User: Which surface of the Brevundimonas copper-binding protein does this nanobody cover?

Target: MLKILAATALTAVLLAGPAAAQSAGGAAIVAEQLDAATSEMGLTAGARVTGRLAADRSQMVNIQAPGGTTWFIGVCDERCRDLDLIVRDASGREVGRDEAVDDVPVVMVETTAGTYTVEVSMADCAGECHWGVGVFR

Starting nanobody: EVQLVESGGGLVQPGRSLTLSCAASGFTVRSSYMGWYRQAPGKQRELVAAINSSQIYYADSVKGRFTISRDNAKNSIYLQMNSLRPEDTALYYCARGQRTSSLKLYMYWGQGTQVTVSS

Expert: It covers a largely hydrophobic face of the target's strands, an adjoining helix and nearby acidic loops. All structures and effects described here are computed predictions, with no binding measurements behind them. Residues are numbered sequentially along each chain, without an antibody numbering scheme. Each mutant is made from, and compared with, the baseline, meaning the best design so far.

User: What happens with glycine in place of Ala50 and leucine in place of Lys104 in the nanobody?

Expert: This mutant is predicted to bind more weakly. In the baseline, Ala50 in CDR2 rests against target Met108, while Lys104 in CDR3 only grazes target Gln33. The mutant cannot be placed reliably on the target, so its contacts are unknown. Losing alanine's methyl group may matter, but either replacement could be responsible.

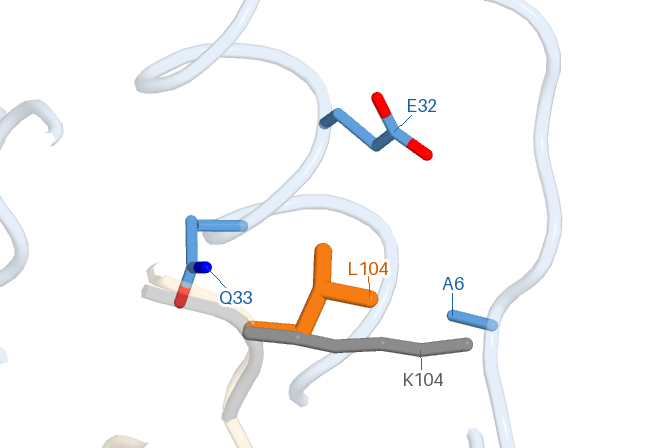
Leucine in place of Lys104 near target Glu32 and Gln33, with the old side chain gray, the new one orange and target residues blue. Here and below, any dashes link polar atoms that lie close in one sampled model; a bond that most other predictions lack is treated as absent in the text.

User: What about tryptophan in place of Arg99?

Expert: The predicted effect is strongly negative. Arg99 in CDR3 hydrogen-bonds to the backbone of target Asp77 and Cys80. A rigid indole probably cannot reproduce the reach of arginine's flexible hydrogen-bond donor, though there is no dependable pose to confirm this.

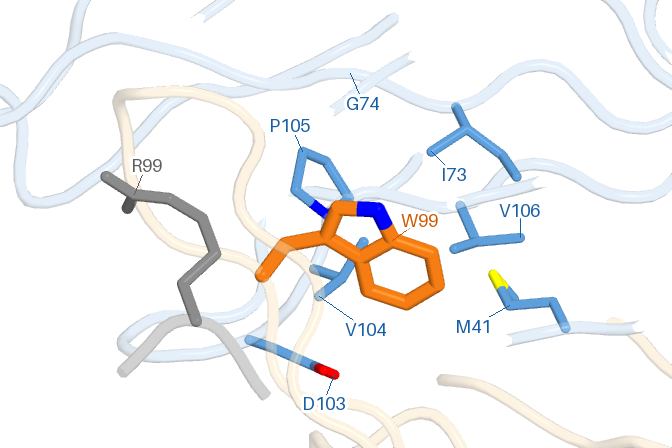
Tryptophan in place of Arg99, laid onto the earlier design's pose near target Met41, Asp103, Val104 and Val106.

User: And aspartate in place of Ser54?

Expert: It is expected to be a much stronger binder and becomes the baseline. Ser54 in CDR2 brushes target Arg97, whereas the aspartate has no persistent contact. Elsewhere, binder Tyr33 gains a hydrogen bond to target Trp71 and binder Leu105 meets target Glu40, while binder Lys63 loses its salt bridge to target Glu110. A negative charge near the arginine might help, but the contacts do not clearly explain so large a gain.

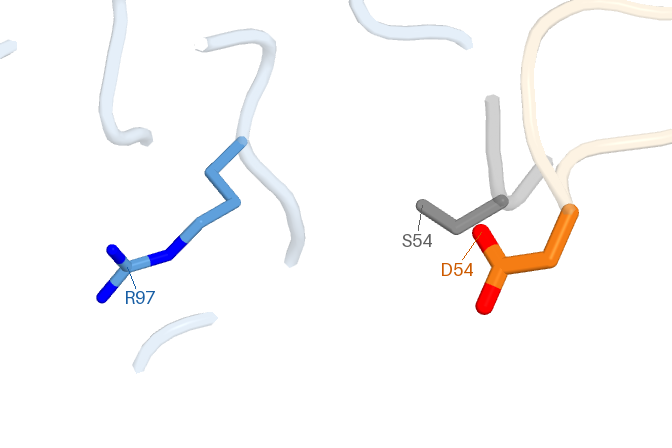
Aspartate in place of Ser54, with target Arg97.

User: How does lysine in place of Tyr106 fare?

Expert: The predicted effect is about neutral, and the baseline stays. Both side chains at this CDR3 position only skim target Glu40, so the added positive charge finds no salt bridge. Binder Tyr33 loses its packing against target Trp71, at little apparent cost.

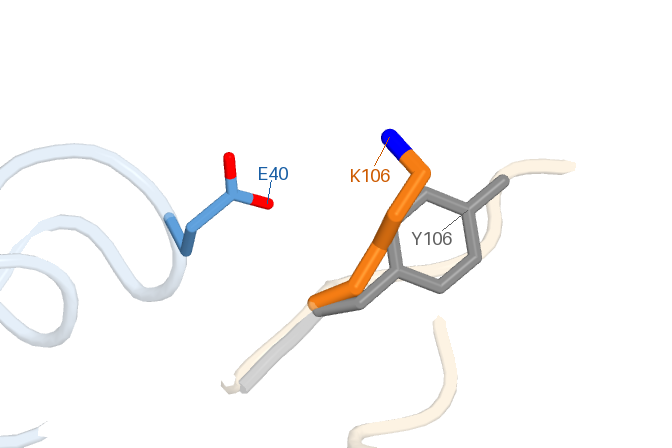
Lysine in place of Tyr106, with target Glu40.

User: What comes of asparagine in place of Ser53 with proline in place of Gln98?

Expert: The modelled interface improves greatly, and both replacements are carried forward. In CDR3, Gln98 hardly reaches target Asp103 and Val104, but proline nestles against target Met41, Val104 and Val106, a nonpolar patch that plausibly suits its ring. Neighbouring Arg99 gains a salt bridge to target Asp102, and binder Gln55 meets target Val109. In CDR2, position 53 goes from no steady contact to a glancing one with target Arg97. The contacts point toward proline, but this pair cannot apportion the credit.

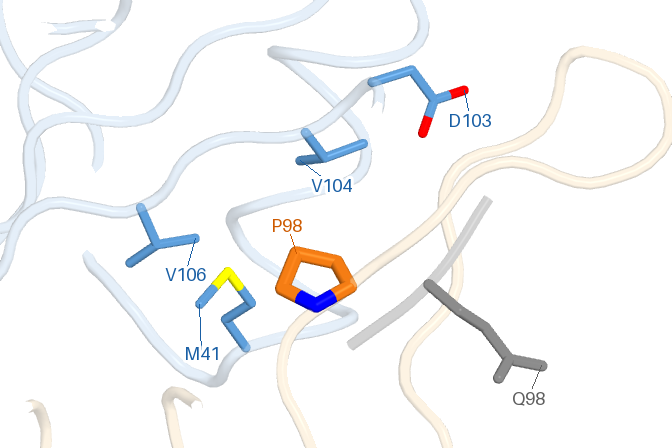
Proline in place of Gln98, with target Met41, Asp103, Val104 and Val106.

User: What about arginine in place of Gln55 and alanine in place of Pro98?

Expert: A weaker binder is expected. Arg55 in CDR2 keeps glutamine's contact with target Met108 and hydrogen-bonds to the backbone of target Val95, but leaves target Val109. Ala98 retains only a faint touch on target Val104, and binder Arg99 loses its salt bridge to target Asp102. The new contacts apparently do not repay these losses.

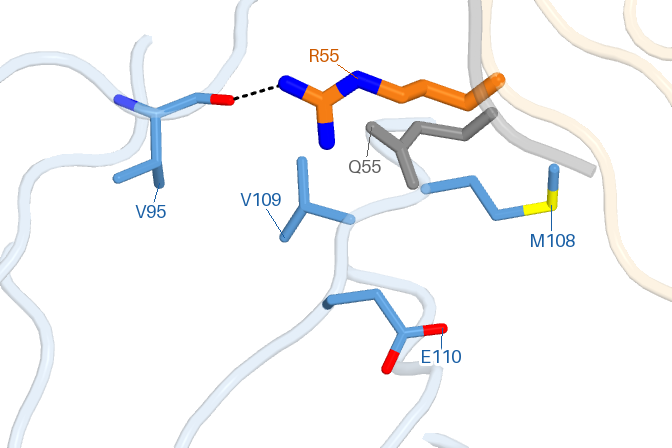
Arginine in place of Gln55, with target Val95, Met108, Val109 and Glu110.

User: And tyrosine in place of Met107?

Expert: The modelled interface deteriorates. Like methionine, tyrosine at this CDR3 position lies against target Glu40 and Met41. However, the binder's framework Tyr37 loses both its packing against that Met41 and its hydrogen bond to the backbone there. The stiff ring may fit this shared space less well than a flexible chain.

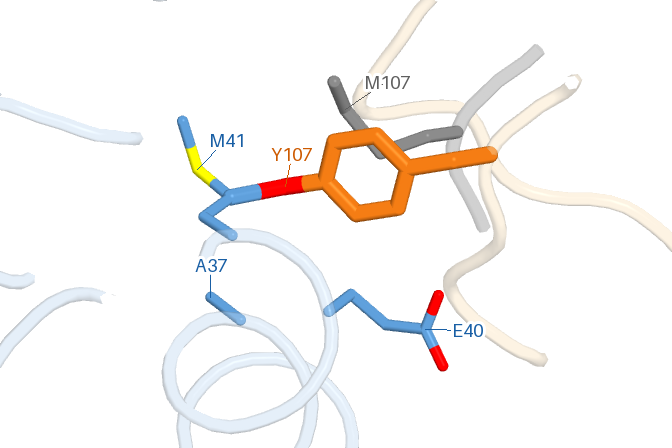
Tyrosine in place of Met107, with target Ala37, Glu40 and Met41.

User: What does phenylalanine in place of Pro98 do?

Expert: The mutant is predicted to bind much more weakly. Phenylalanine gives up proline's close fit on the nonpolar patch and merely grazes target Asp103 and Val104. Binder Arg99 loses target Asp102, and binder Tyr57 loses target Met108. Hydrophobicity alone seems insufficient here.

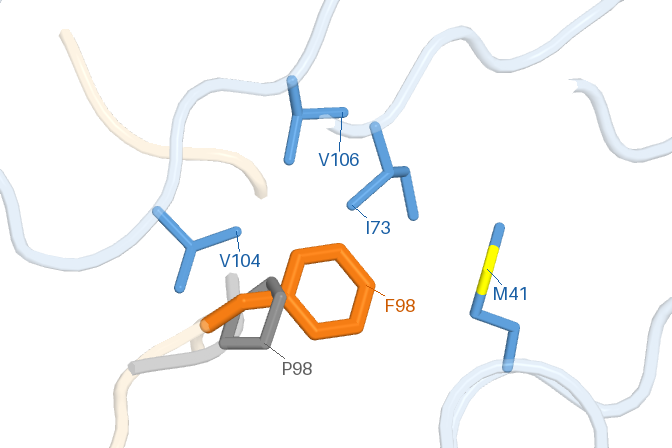
Phenylalanine in place of Pro98, with target Met41, Ile73, Val104 and Val106.

User: How about histidine in place of Met107?

Expert: Its predicted effect is strongly negative. Histidine still lies against target Glu40 and Met41 and hydrogen-bonds to the former's backbone, while binder Leu105 loses contact with that glutamate. These small changes do not explain the size of the drop. As with tyrosine, a ring bearing polar atoms may substitute poorly for pliable, nonpolar methionine.

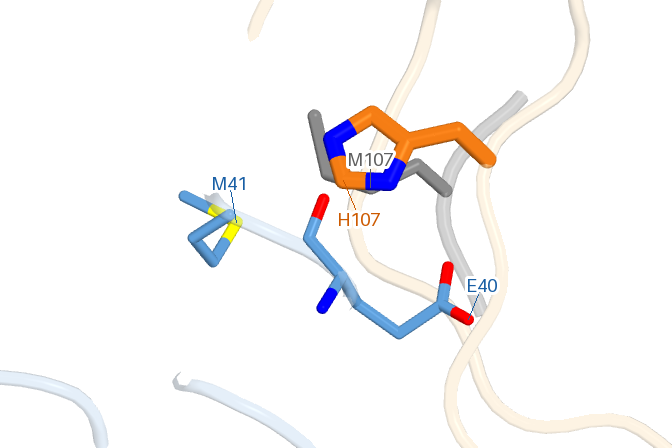
Histidine in place of Met107, with target Glu40 and Met41.

User: What happens with proline in place of Ile51 and histidine in place of Asn52?

Expert: The modelled interface deteriorates sharply. In CDR2, His52 preserves asparagine's hydrogen bond to the backbone of target Val106 and adds one to target Asp98, while Pro51 loses isoleucine's light touch on target Met108. Binder Tyr33 also bonds to target Asp98, but abandons target Met41 and Trp71. Proline may distort the binder's strand, or histidine may displace the tyrosine; the pair leaves this open.

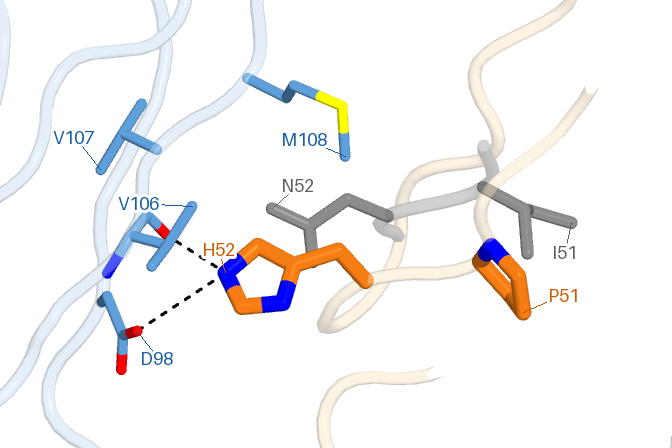
Proline in place of Ile51 and histidine in place of Asn52, with target Asp98, Val106, Val107 and Met108.

User: And lysine in place of Tyr33 with alanine in place of Ile51?

Expert: This mutant is expected to be a weaker binder. Tyr33 in CDR1 spans target Met41, Trp71 and Val106 and hydrogen-bonds to the tryptophan. Of those, lysine keeps only Val106, adding a salt bridge to target Asp102 and a hydrogen bond to the backbone of target Val104. Ala51 has no lasting contact. The pose shifts, and binder Tyr37 moves from target Met41 to Trp71. Trading aromatic packing for a charge pair looks unfavorable, although the alanine may contribute.

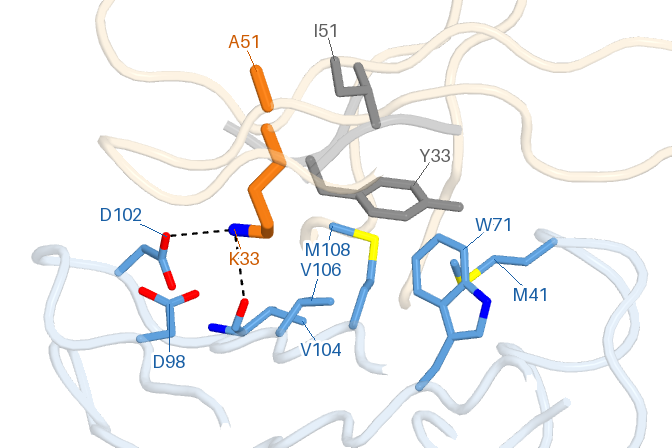
Lysine in place of Tyr33 and alanine in place of Ile51, with target Met41, Trp71, Asp102, Val104, Val106 and Met108.

User: What about arginine in place of Tyr57 and valine in place of Leu103?

Expert: The predicted effect is negative. Arg57 in CDR2 holds on to target Thr69 and Trp71 but loses tyrosine's contact with target Met108. Val103 in CDR3 keeps target Ile29 and the hydrogen bond from its own backbone to target Gln33, but the shorter chain misses target Glu78. Both positions cover less surface, so either could account for the decline.

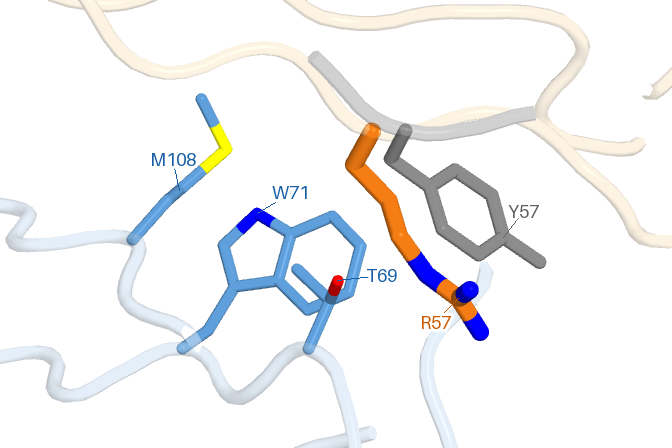
Arginine in place of Tyr57, with target Thr69, Trp71 and Met108.

User: How does isoleucine in place of Pro98 fare?

Expert: A much weaker binder is expected. Proline's packing dwindles to a slight touch on target Val104. Binder Arg99 finds target Val104 and the backbone of target Cys76 but loses its salt bridge to target Asp102, suggesting that position 98 helps orient its neighbour.

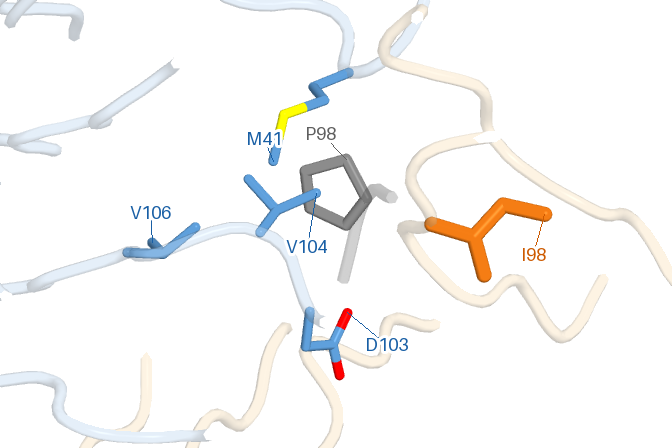
Isoleucine in place of Pro98, with target Met41, Asp103, Val104 and Val106.

User: And alanine in place of Pro98 by itself?

Expert: It is predicted to bind more weakly. Alanine loses target Met41 and Val106 and scarcely reaches Val104, and binder Leu105 settling against that methionine does not make up the difference. This replacement is therefore costly even without arginine at binder position 55.

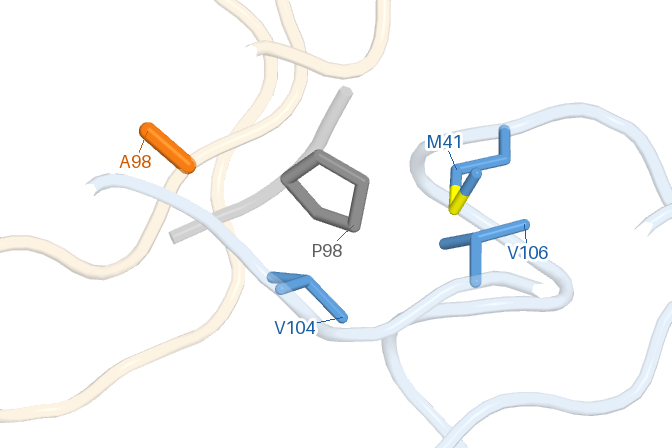
Alanine in place of Pro98, with target Met41, Val104 and Val106.

User: What does tryptophan in place of Pro98 do?

Expert: The modelled interface deteriorates severely. Despite its size, tryptophan only brushes target Val104 where proline fits closely. Binder Arg99 loses its salt bridge to target Asp102, and binder Thr100 its packing against target Asp103. With small, branched and aromatic residues all falling short, proline's compact ring and restrained backbone are probably what count.

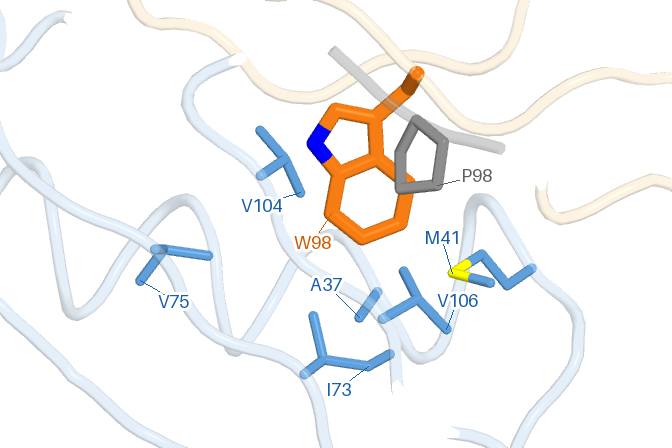
Tryptophan in place of Pro98, with target Met41, Ile73, Val75, Val104 and Val106.

User: How about proline in place of Thr100?

Expert: This mutant is predicted to bind more tightly and becomes the baseline. Thr100 in CDR3 touches and hydrogen-bonds to target Asp103; proline gives up the bond but rests against both Asp103 and Val104. Binder Asn52 gains a hydrogen bond to target Asp98, and binder Gln55 moves from target Val109 to Val107 while bonding to the backbone of target Met108. Binder Tyr57 and Pro98 lose packing against target Met108 and Val104, respectively. A second proline may hold the loop in a shape that suits this surface.

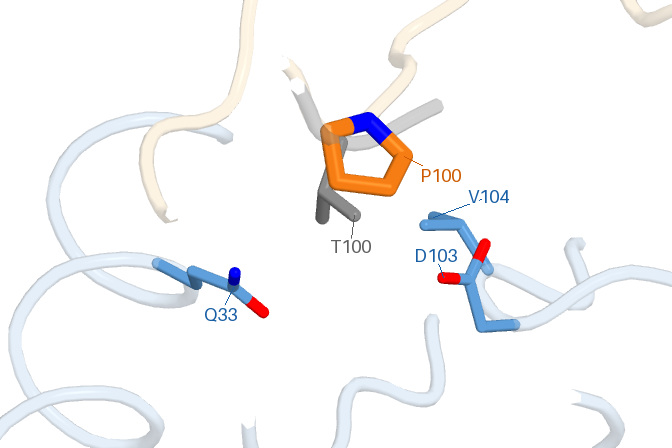
Proline in place of Thr100, with target Gln33, Asp103 and Val104.

User: What comes of asparagine in place of Ser31 with leucine in place of Tyr57?

Expert: The predicted effect is strongly negative. Position 31 in CDR1 stays at the fringe, near target Asp102. Leu57 keeps tyrosine's contacts with target Thr69 and Trp71 and adds Met108 and Val109. However, binder Tyr33 loses its packing against target Trp71, and binder Arg99 loses the salt bridge it makes to target Asp103 in this baseline. Losses elsewhere seem to outweigh the local gain, and neither replacement can be singled out.

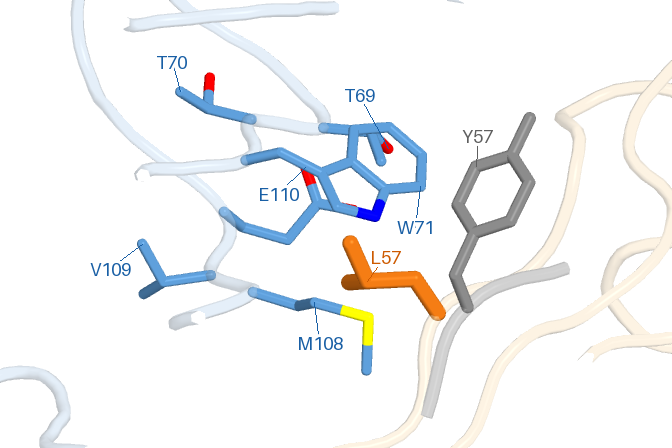
Leucine in place of Tyr57, with target Thr69, Trp71, Met108 and Val109.

User: And alanine in place of Pro98, now that the binder has Pro100?

Expert: It is expected to be a much weaker binder. Alanine loses proline's contact with target Met41 and only skims target Asp103 and Val104. Binder Arg99 loses its salt bridge, and Pro100 parts from target Val104. The second proline appears to depend on the first for its placement.

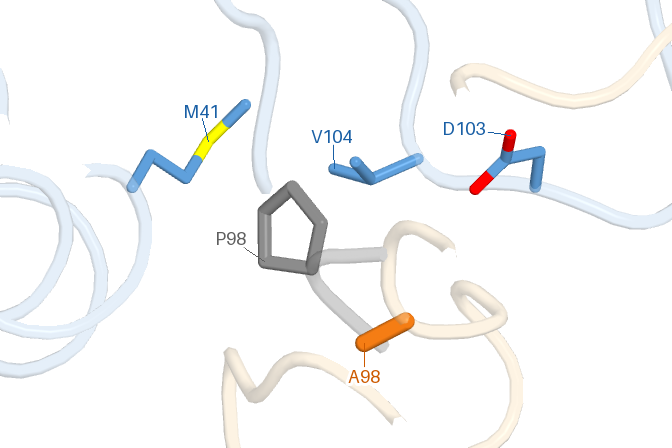
Alanine in place of Pro98, with target Met41, Asp103 and Val104.

User: Which design ranks highest overall?

Expert: The one with asparagine in place of Ser53, aspartate in place of Ser54, and proline in place of both Gln98 and Thr100. It is predicted to bind much more tightly than the starting nanobody, and its interface is modelled with confidence.

Its sequence: EVQLVESGGGLVQPGRSLTLSCAASGFTVRSSYMGWYRQAPGKQRELVAAINNDQIYYADSVKGRFTISRDNAKNSIYLQMNSLRPEDTALYYCARGPRPSSLKLYMYWGQGTQVTVSS

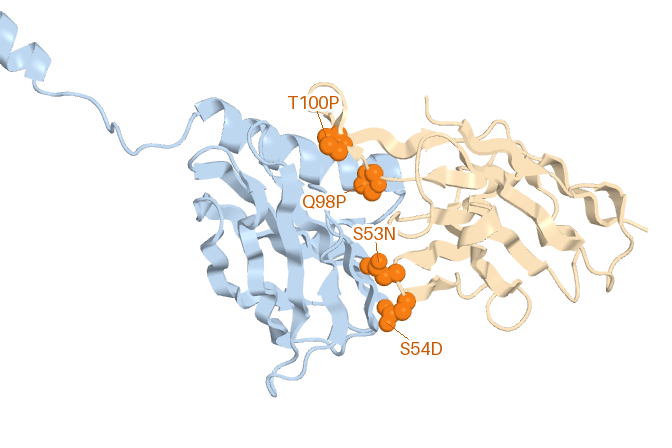
The whole final complex, with the target pale blue, the binder pale orange and side chains that differ from the start as orange spheres.

User: So what does this target want from a binder?

Expert: The predictions favor aromatic and nonpolar cover over target Met41, Trp71, Val106 and Met108, supplied by binder Tyr33, Tyr37, Leu47, Ala50 and Tyr57. Beside these, the amides of binder Asn52 and Gln55 hydrogen-bond to the target's strand backbone. Support for these positions comes from contacts and, for some, paired replacements, so their individual requirements are less certain. Aspartate is strongly favored over serine at binder position 54, despite lacking a steady contact.

In CDR3, the predictions favor prolines at 98 and 100, against target Met41 and Val104, flanking an arginine that pairs with the target's acidic loop. Binder Leu103, Leu105 and a flexible Met107 line the target's helix. The changes to avoid are replacing Pro98, putting tryptophan at 99 and putting tyrosine or histidine at 107. New contacts also appear to be a poor bargain when they come with the loss of binder Tyr33's packing against target Met41 and Trp71.